# A nanobody against a RelE/ParE family toxin

The target was a type II toxin-antitoxin system RelE/ParE family toxin from Flavobacteriaceae: MGFKVLMLREAVVELHVAECYFASKNLSREFLNDFARQLQFLKTTPYSFQVRYRGIRTLNFEQFNYSIHYKVDEEEVVIYRILNQRQNF

The starting nanobody, numbered sequentially along its chain, was: QVQLVESGGGLVQPGGSLRLSCVDSRSKISGYRMNWYRQAPGKERELVAALIMDIIEYYADSVKGRFTISRDNAKNTVYLQMRDLKPEDTAVYYCNLRWGPGGESGPWGQGTQVTVSS

Backbone model:
């Protein structure tokens, strides 16, 4: 059982911007590895994380202060945003 | 020295299909993101599709549902399967890698021409 994972353009840009930021600190590999670990949960158990707002679920990075904001629709996961957890403060 | 070579373009009628290929002639294609862009005469290059972490698919709204990106690691090849082609899809198609921030996929190739005309 696996879910197809799609990403909206806004999230594609946000992932790129975050990766650029961490590359300047020699941390892009670690950042992307963290993302990859979270992606495994999205592919296999995307319902395991609570709905936070407007039907959107969030999944935190393990070692970075970022979250993946996504929805599940049947057998697809759509990533809407990849945001710094403190961006709204 | 990554050098990507695009192929598979051609002349097709509206509604037709083509499969584009992107091959690294010197080494195994690697990187967290594989992209297809296109550029029509007089227009800016636009991102059409991307495969991120070999798992995540992105498509521009104008091609969603008609184009599919995929990768065959055994052949070191990334594909763009295009179906239900329209005159608006006429362009030179380019593949590239997008590495981490500030990294470049290397030089762009010559691209492969796709022409859709009745």
């Amino acid at each position: 059982m696996g879910f197809k994972v799609l990403m909206l353009r806004e999230a594609v840009v946000e992932l790129h911007v975050a990766e650029c930021y961490f590359a300047s600190k020699n941390l892009s590999r670690e950042f992307l590895n963290d993302f990859a670990r979270q992606l495994q949960f999205l592919k296999t158990t995307p319902y395991s994380f609570q709905v936070r707002y407007r039907g959107i679920r969030t999944l935190n990075f393990e070692q970075f202060n970022y979250s993946i904001h996504y929805k599940v629709d049947e057998e697809e996961v759509v990533i809407y945003r990849i945001l710094n957890q403190r961006q709204n403060f | 020295q990554v050098q990507l070579v695009e192929s598979g373009g051609g002349l097709v009628q509206p509604g037709g299909s083509l499969r584009l290929s992107c091959v690294d002639s010197r080494s195994k294609i690697s990187g967290y993101r594989m992209n297809w862009y296109r550029q029509a005469p007089g227009k800016e290059r636009e991102l059409v599709a991307a495969l991120i972490m070999d798992i995540i698919e992105y498509y521009a709204d104008s091609v969603k549902g008609r184009f599919t990106i995929s990768r065959d690691n055994a052949k070191n090849t990334v594909y763009l399967q295009m179906r239900d082609l329209k005159p608006e899809d006429t362009a030179v198609y380019y593949c590239n890698l997008r590495w981490g921030p500030g990294g470049e996929s290397g030089p762009w190739g010559q691209g492969t021409q796709v022409t859709v005309s009745s």

Every structure and every effect on binding described here came from computation, not experiment.

## The CDR3 loop near target E19

The first design made P101→G in the binder's CDR3, where proline had rested against target C20 and A23. The variant was a keeper, predicted to bind far better, and became the baseline for later substitutions. G101 formed a backbone hydrogen bond to target E19. Proline is rigid and lacks an amide hydrogen, so removing it probably let the loop settle more favorably.

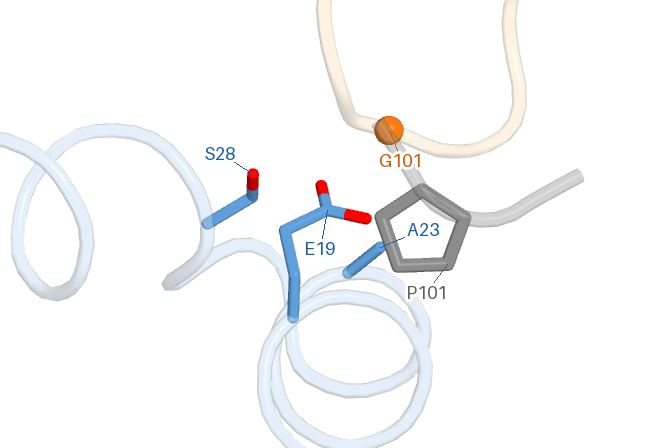
P101→G near target E19, A23 and S28, with the old binder overlaid on the new pose (old side chain gray, new orange, target residues blue). These views use one predicted model apiece and draw its polar contacts as dashes; the text goes by what most predictions agree on, which may be fewer bonds.

In I56→D + Y58→F + G101→L, CDR2's I56 had touched target V5, L6, M7, F35 and L39, while Y58 had hydrogen-bonded to target R9 and G101 to E19. Upon these substitutions, the complex was predicted to form far less readily. No reliable pose emerged, possibly because aspartate put a charge among hydrophobic residues.

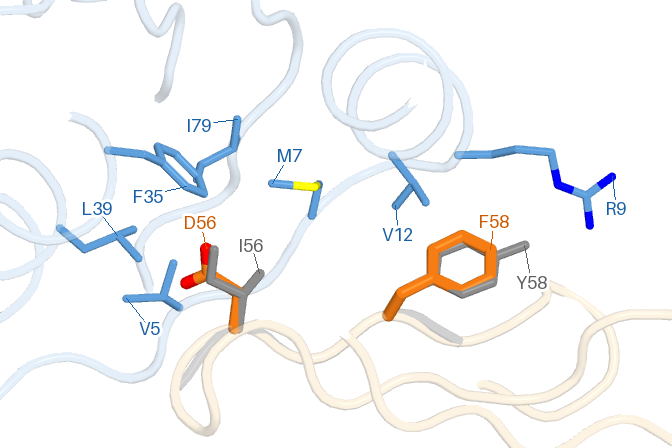
I56→D + Y58→F overlaid on the earlier pose, near target V5, M7, R9 and F35.

R33→D + I55→N + G101→Y replaced a CDR1 arginine grazing target V12 and H16, a CDR2 isoleucine against V5 and K43, and the glycine bonded to E19. With these included, the binder was expected to fall far below the baseline. D33 had no stable contact, N55 only brushed the target, and Y101 met target V13. Weaker hydrophobic packing at position 55 may have contributed.

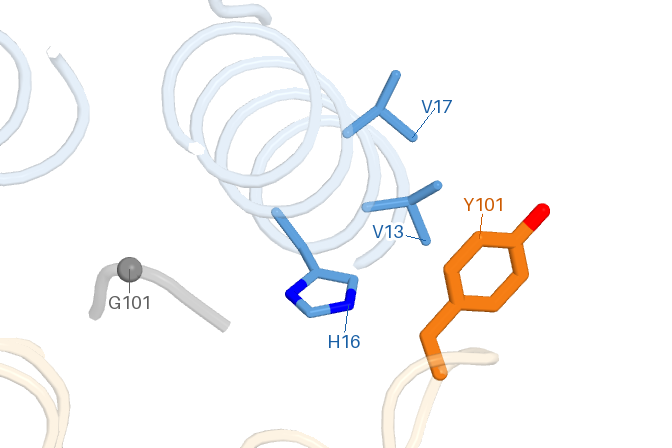
G101→Y near target V13, H16 and V17, with the old binder overlaid on the new pose.

## CDR2 and the hydrophobic patch

M53→L changed a CDR2 methionine lying on target helix residues L32, F35, A36 and L39. The variant brought no predicted gain or loss and was set aside. Leucine kept all but L32, apparently supplying enough hydrophobic surface.

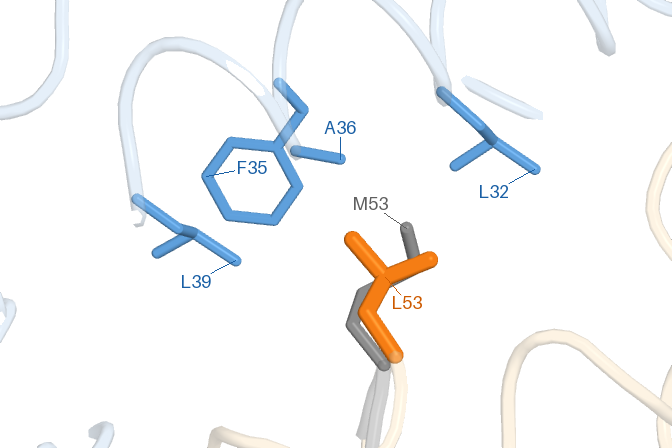
M53→L beside target L32, F35, A36 and L39.

M53→S + G101→L replaced that same methionine and the glycine bonded to target E19. Upon this pairing, the modelled complex formed far less readily. Its pose was uncertain, but small, polar serine plausibly left the hydrophobic patch uncovered.

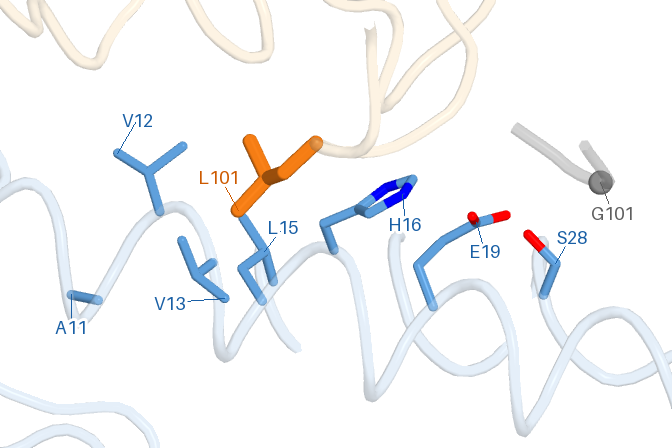
G101→L overlaid on the earlier pose, near target H16, E19 and S28.

Y58→H + Y59→F + G101→T altered the tyrosine on target L8, R9 and V12, its neighbor on L6, and the glycine at E19. With these included, the binder was predicted to underperform the baseline. H58 hydrogen-bonded to the backbone of target M7 but lost L8, F59 lost L6, and T101 made only glancing contacts. New CDR3 hydrogen bonds to target H16, E19 and S28 apparently did not compensate.

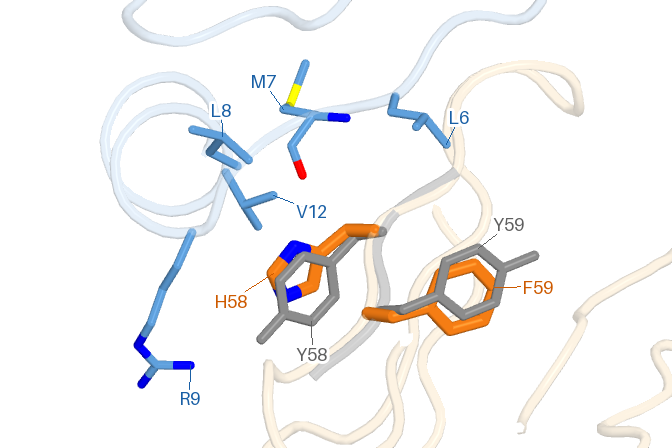
Y58→H + Y59→F beside target L6, M7, L8, R9 and V12.

In R33→S + I56→F + R98→N, binder R33 had skimmed target V12 and H16, I56 had sat between the target's strand and helix, and CDR3's R98 had leaned on H16. The variant was dropped, with far worse predicted binding. It had no dependable pose; crowding by phenylalanine was one possible cause.

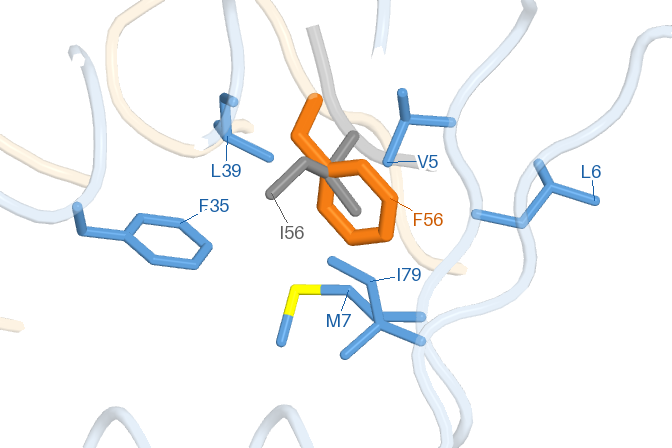
I56→F among target V5, L6, M7, F35, L39 and I79.

R33→I + I52→K + G101→K changed the same CDR1 arginine, an isoleucine on target V12, and the glycine at E19. Upon these substitutions, the complex was expected to form far less readily. The binder could not be placed reliably. Lysine may have suited the hydrophobic contact at position 52 poorly, though it was not tested alone.

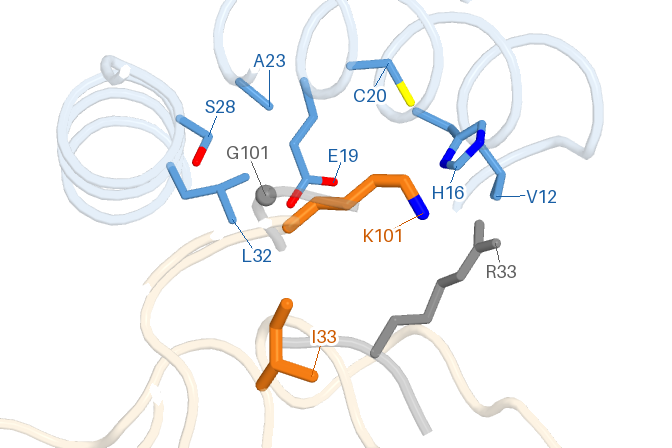
R33→I + G101→K near target V12, H16, E19 and S28.

## The target strand and the helix around L32

I56→A + G100→F changed the isoleucine between the target's strand and helix, and a CDR3 glycine grazing target E19 and S28. With both included, the binder was predicted to outbind the baseline, and replaced it. A56 retained target M7 and L39, binder I52 gained M7, and F100 packed against target R29 and L32. Added CDR3 packing or relieved CDR2 crowding could have explained the gain.

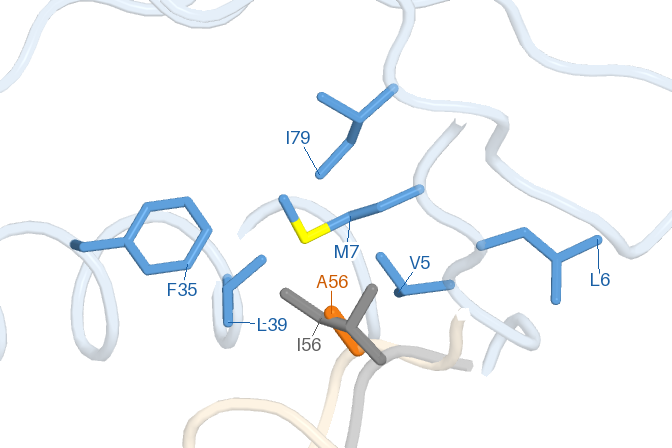
I56→A among target V5, L6, M7, F35, L39 and I79.

G31→A changed a CDR1 residue with no stable target contact. The variant showed no predicted gain or loss and was not kept. Alanine also found no partner, suggesting that this position lay outside the interface.

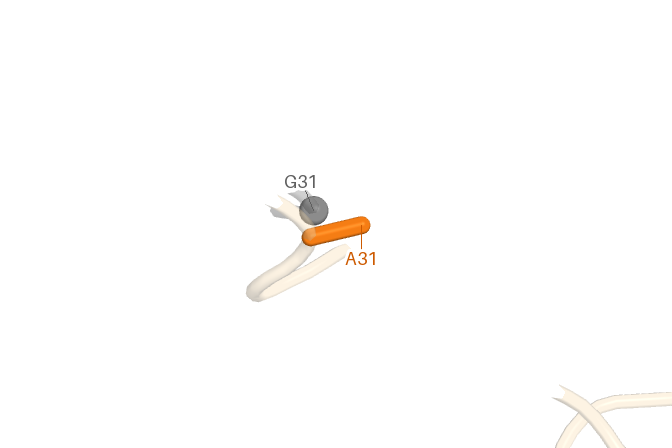
G31→A, with no target residue close enough to draw.

Y58→L removed the ring that lay on target L8, R9 and V12 and hydrogen-bonded to R9. Upon this substitution, the modelled complex formed less readily. Leucine still touched R9 and V12 but lost L8 and the hydrogen bond, so tyrosine's broad ring, and perhaps its hydroxyl, seemed to matter.

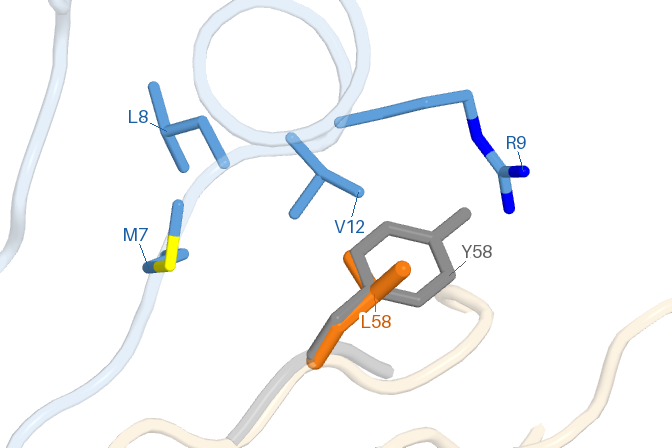
Y58→L beside target M7, L8, R9 and V12.

F100→V shrank the side chain on target R29 and L32. With valine included, the binder was expected to track the baseline closely, and F100 stayed. Valine reached both residues and target S28, suggesting that an aromatic ring was unnecessary here.

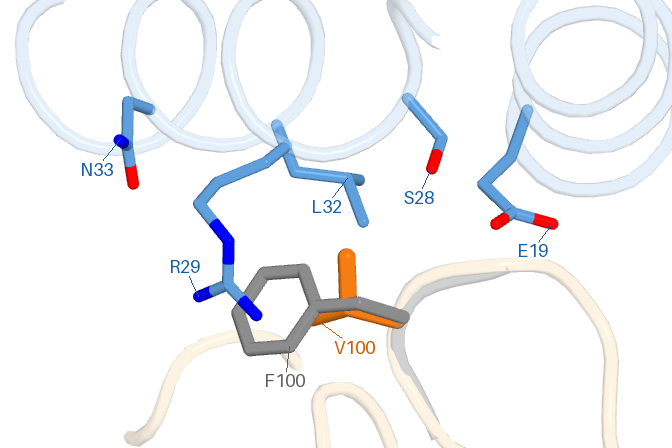
F100→V near target S28, R29 and L32.

In M53→L + W99→F + G101→L, the methionine had covered target L32, F35 and A36, the tryptophan had grazed E19, and the glycine backbone had bonded to E19 and S28. The variant was a keeper, predicted to bind better, and became the baseline. L53 covered target F35, A36 and L39, while F99 and L101 touched only lightly. Hydrogen bonds appeared from binder Y32 to target E19 and from the F100 backbone to target S28, so the benefit may have been indirect. Leucine at 101, present in two earlier losses, was evidently tolerable in this setting.

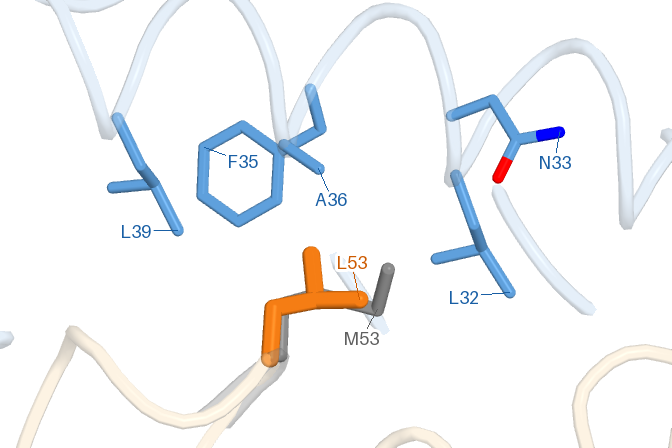
M53→L beside target L32, N33, F35, A36 and L39.

I55→L + F100→Y + L101→R changed the isoleucine on target V5, L39, Q40 and K43, the phenylalanine on R29 and L32, and a leucine skimming A23, S28 and R29. The complex was predicted to form about as readily, and the baseline stood. L55 traded target V5 for A36 and made a backbone hydrogen bond to K43, Y100 preserved its predecessor's contacts, and R101 remained peripheral. Similar overall packing probably explained the tie.

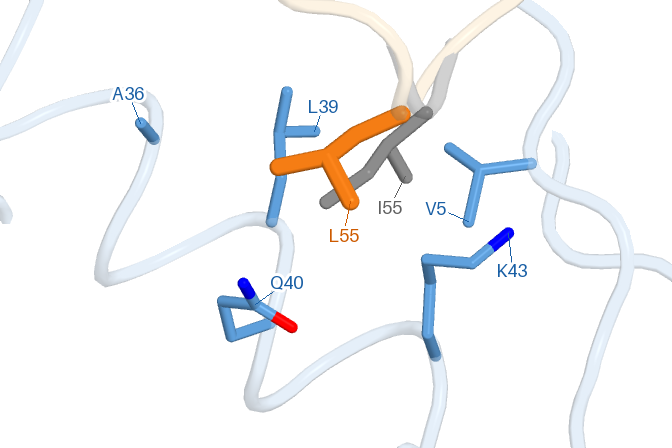
I55→L near target V5, A36, L39, Q40 and K43.

## Binder position 98 and target H16

In R98→K + F99→M + G102→S, the arginine had packed against and hydrogen-bonded to target H16 and formed a salt bridge with E19, which the other two residues had brushed. With these substitutions included, the binder was predicted to trail the baseline. K98 only grazed H16, M99 and S102 had no stable contacts, and binder Y32 lost its bond to E19. Positive charge alone seemed unable to replace arginine's flat, hydrogen-bonding guanidinium group, though the other substitutions may have contributed.

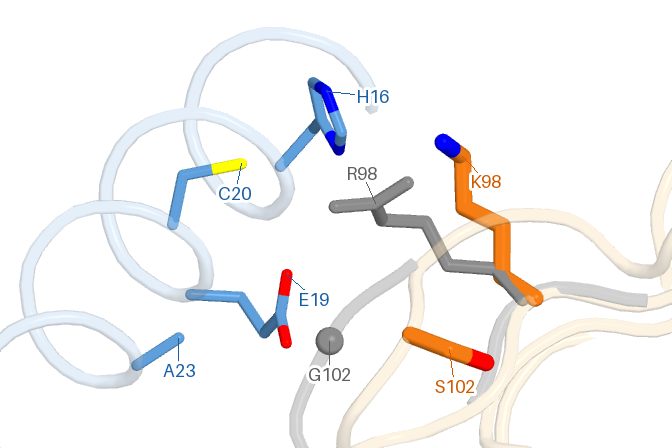
R98→K + G102→S near target H16, E19, C20 and A23.

Y58→S + R98→K + F100→L replaced the tyrosine on target L8, R9 and V12, the arginine at H16 and E19, and the phenylalanine on R29 and L32. The variant was dropped, with far worse computed binding. S58 engaged only target M7, including a hydrogen bond to its backbone, K98 lost steady contact, and L100 kept only L32. Losses at separate sites probably added up.

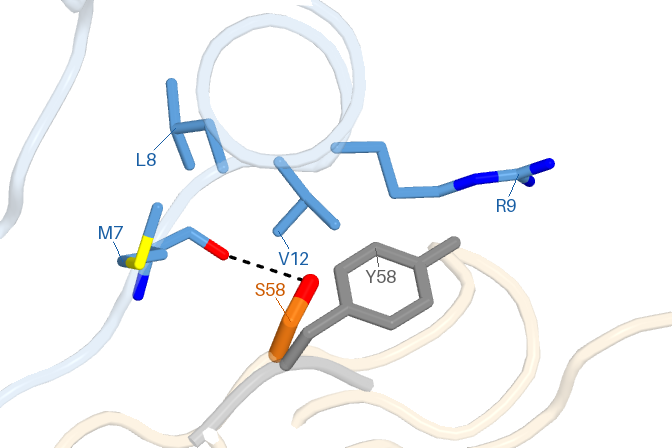
Y58→S beside target M7, L8, R9 and V12.

L53→F + R98→L changed the leucine on target F35, A36 and L39 and the arginine at H16 and E19. Upon this pairing, the modelled complex formed less readily. F53 added target L32, but L98 scarcely reached H16, and binder F100 lost target S28 and L32 while gaining N33. The extra packing seemingly could not offset the missing polar bonds.

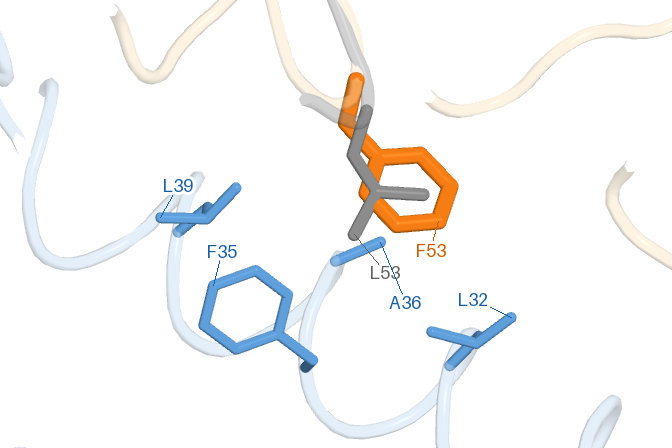
L53→F beside target L32, F35, A36 and L39.

In Y32→P + Y58→F + R98→D, CDR1's Y32 had bonded to target E19 and touched L32, Y58 had covered L8, R9 and V12, and R98 had held H16 and E19. With these included, the binder was expected to underperform the baseline. F58 preserved the ring's packing, whereas P32 only brushed L32 and D98 had no stable contact. Losing both partners of target E19 was the likelier cause, perhaps worsened by repulsion between acids.

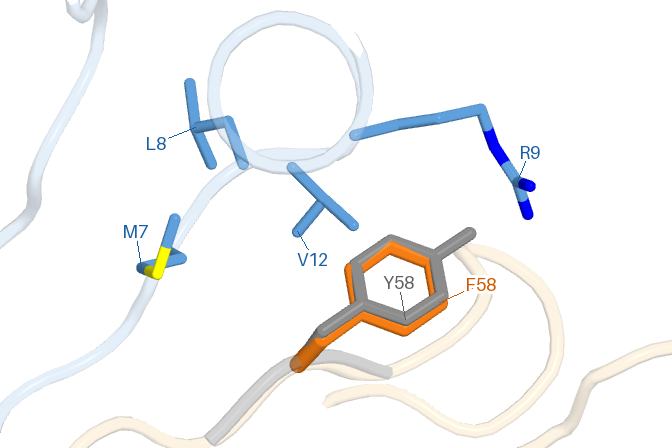
Y58→F beside target M7, L8, R9 and V12.

Y58→R + R98→I + L101→V replaced the ring on target L8, R9 and V12, the arginine at H16 and E19, and the leucine skimming A23, S28 and R29. The variant was dropped, predicted to bind far worse. No trustworthy pose was available to explain this, although removing a salt bridge and placing a positive charge near target R9 were plausible causes.

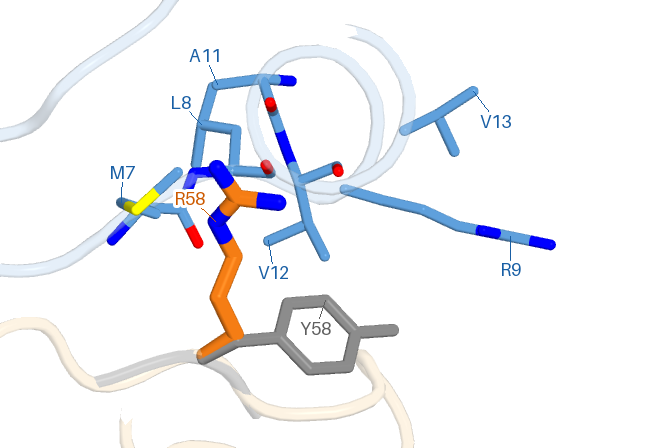
Y58→R overlaid on the earlier pose, near target M7, L8, R9 and V12.

## The whole interface

The best design carried M53→L + I56→A + W99→F + G100→F + P101→L relative to the start. It had a confidently modelled interface and was predicted to bind far better than the starting nanobody.

Its sequence was: QVQLVESGGGLVQPGGSLRLSCVDSRSKISGYRMNWYRQAPGKERELVAALILDIAEYYADSVKGRFTISRDNAKNTVYLQMRDLKPEDTAVYYCNLRFFLGGESGPWGQGTQVTVSS

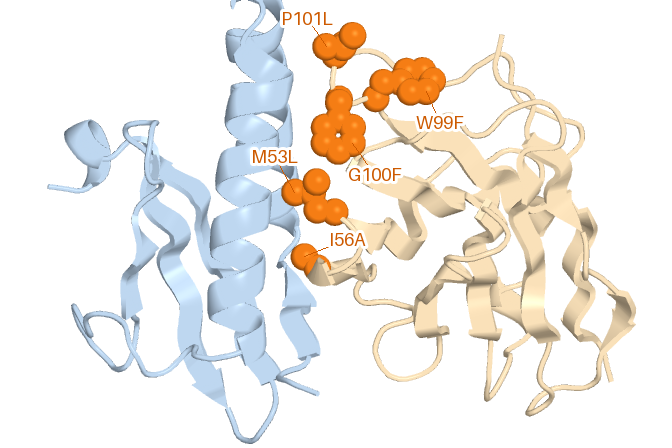
The final complex, with the target pale blue, the binder pale orange and side chains that differ from the start as orange spheres.

The predictions favored a CDR2 that paired the backbone of E57 with target V5 and M7 and surrounded that pairing with hydrophobic packing. This meant isoleucine at binder position 52, leucine or methionine at 53, isoleucine or leucine at 55, a compact nonpolar residue such as alanine at 56, and tyrosines at 58 and 59. At target H16 and E19, they favored the polar bonds of binder R98, supported by Y32. Against target R29 and L32, phenylalanine, valine or tyrosine at binder position 100 served similarly.

Single substitutions argued against proline at binder position 101 and leucine at 58. Combined substitutions argued, less directly, against polar or charged residues at 52, 53, 55 and 56, against a bulky ring at 56, and against replacing R98.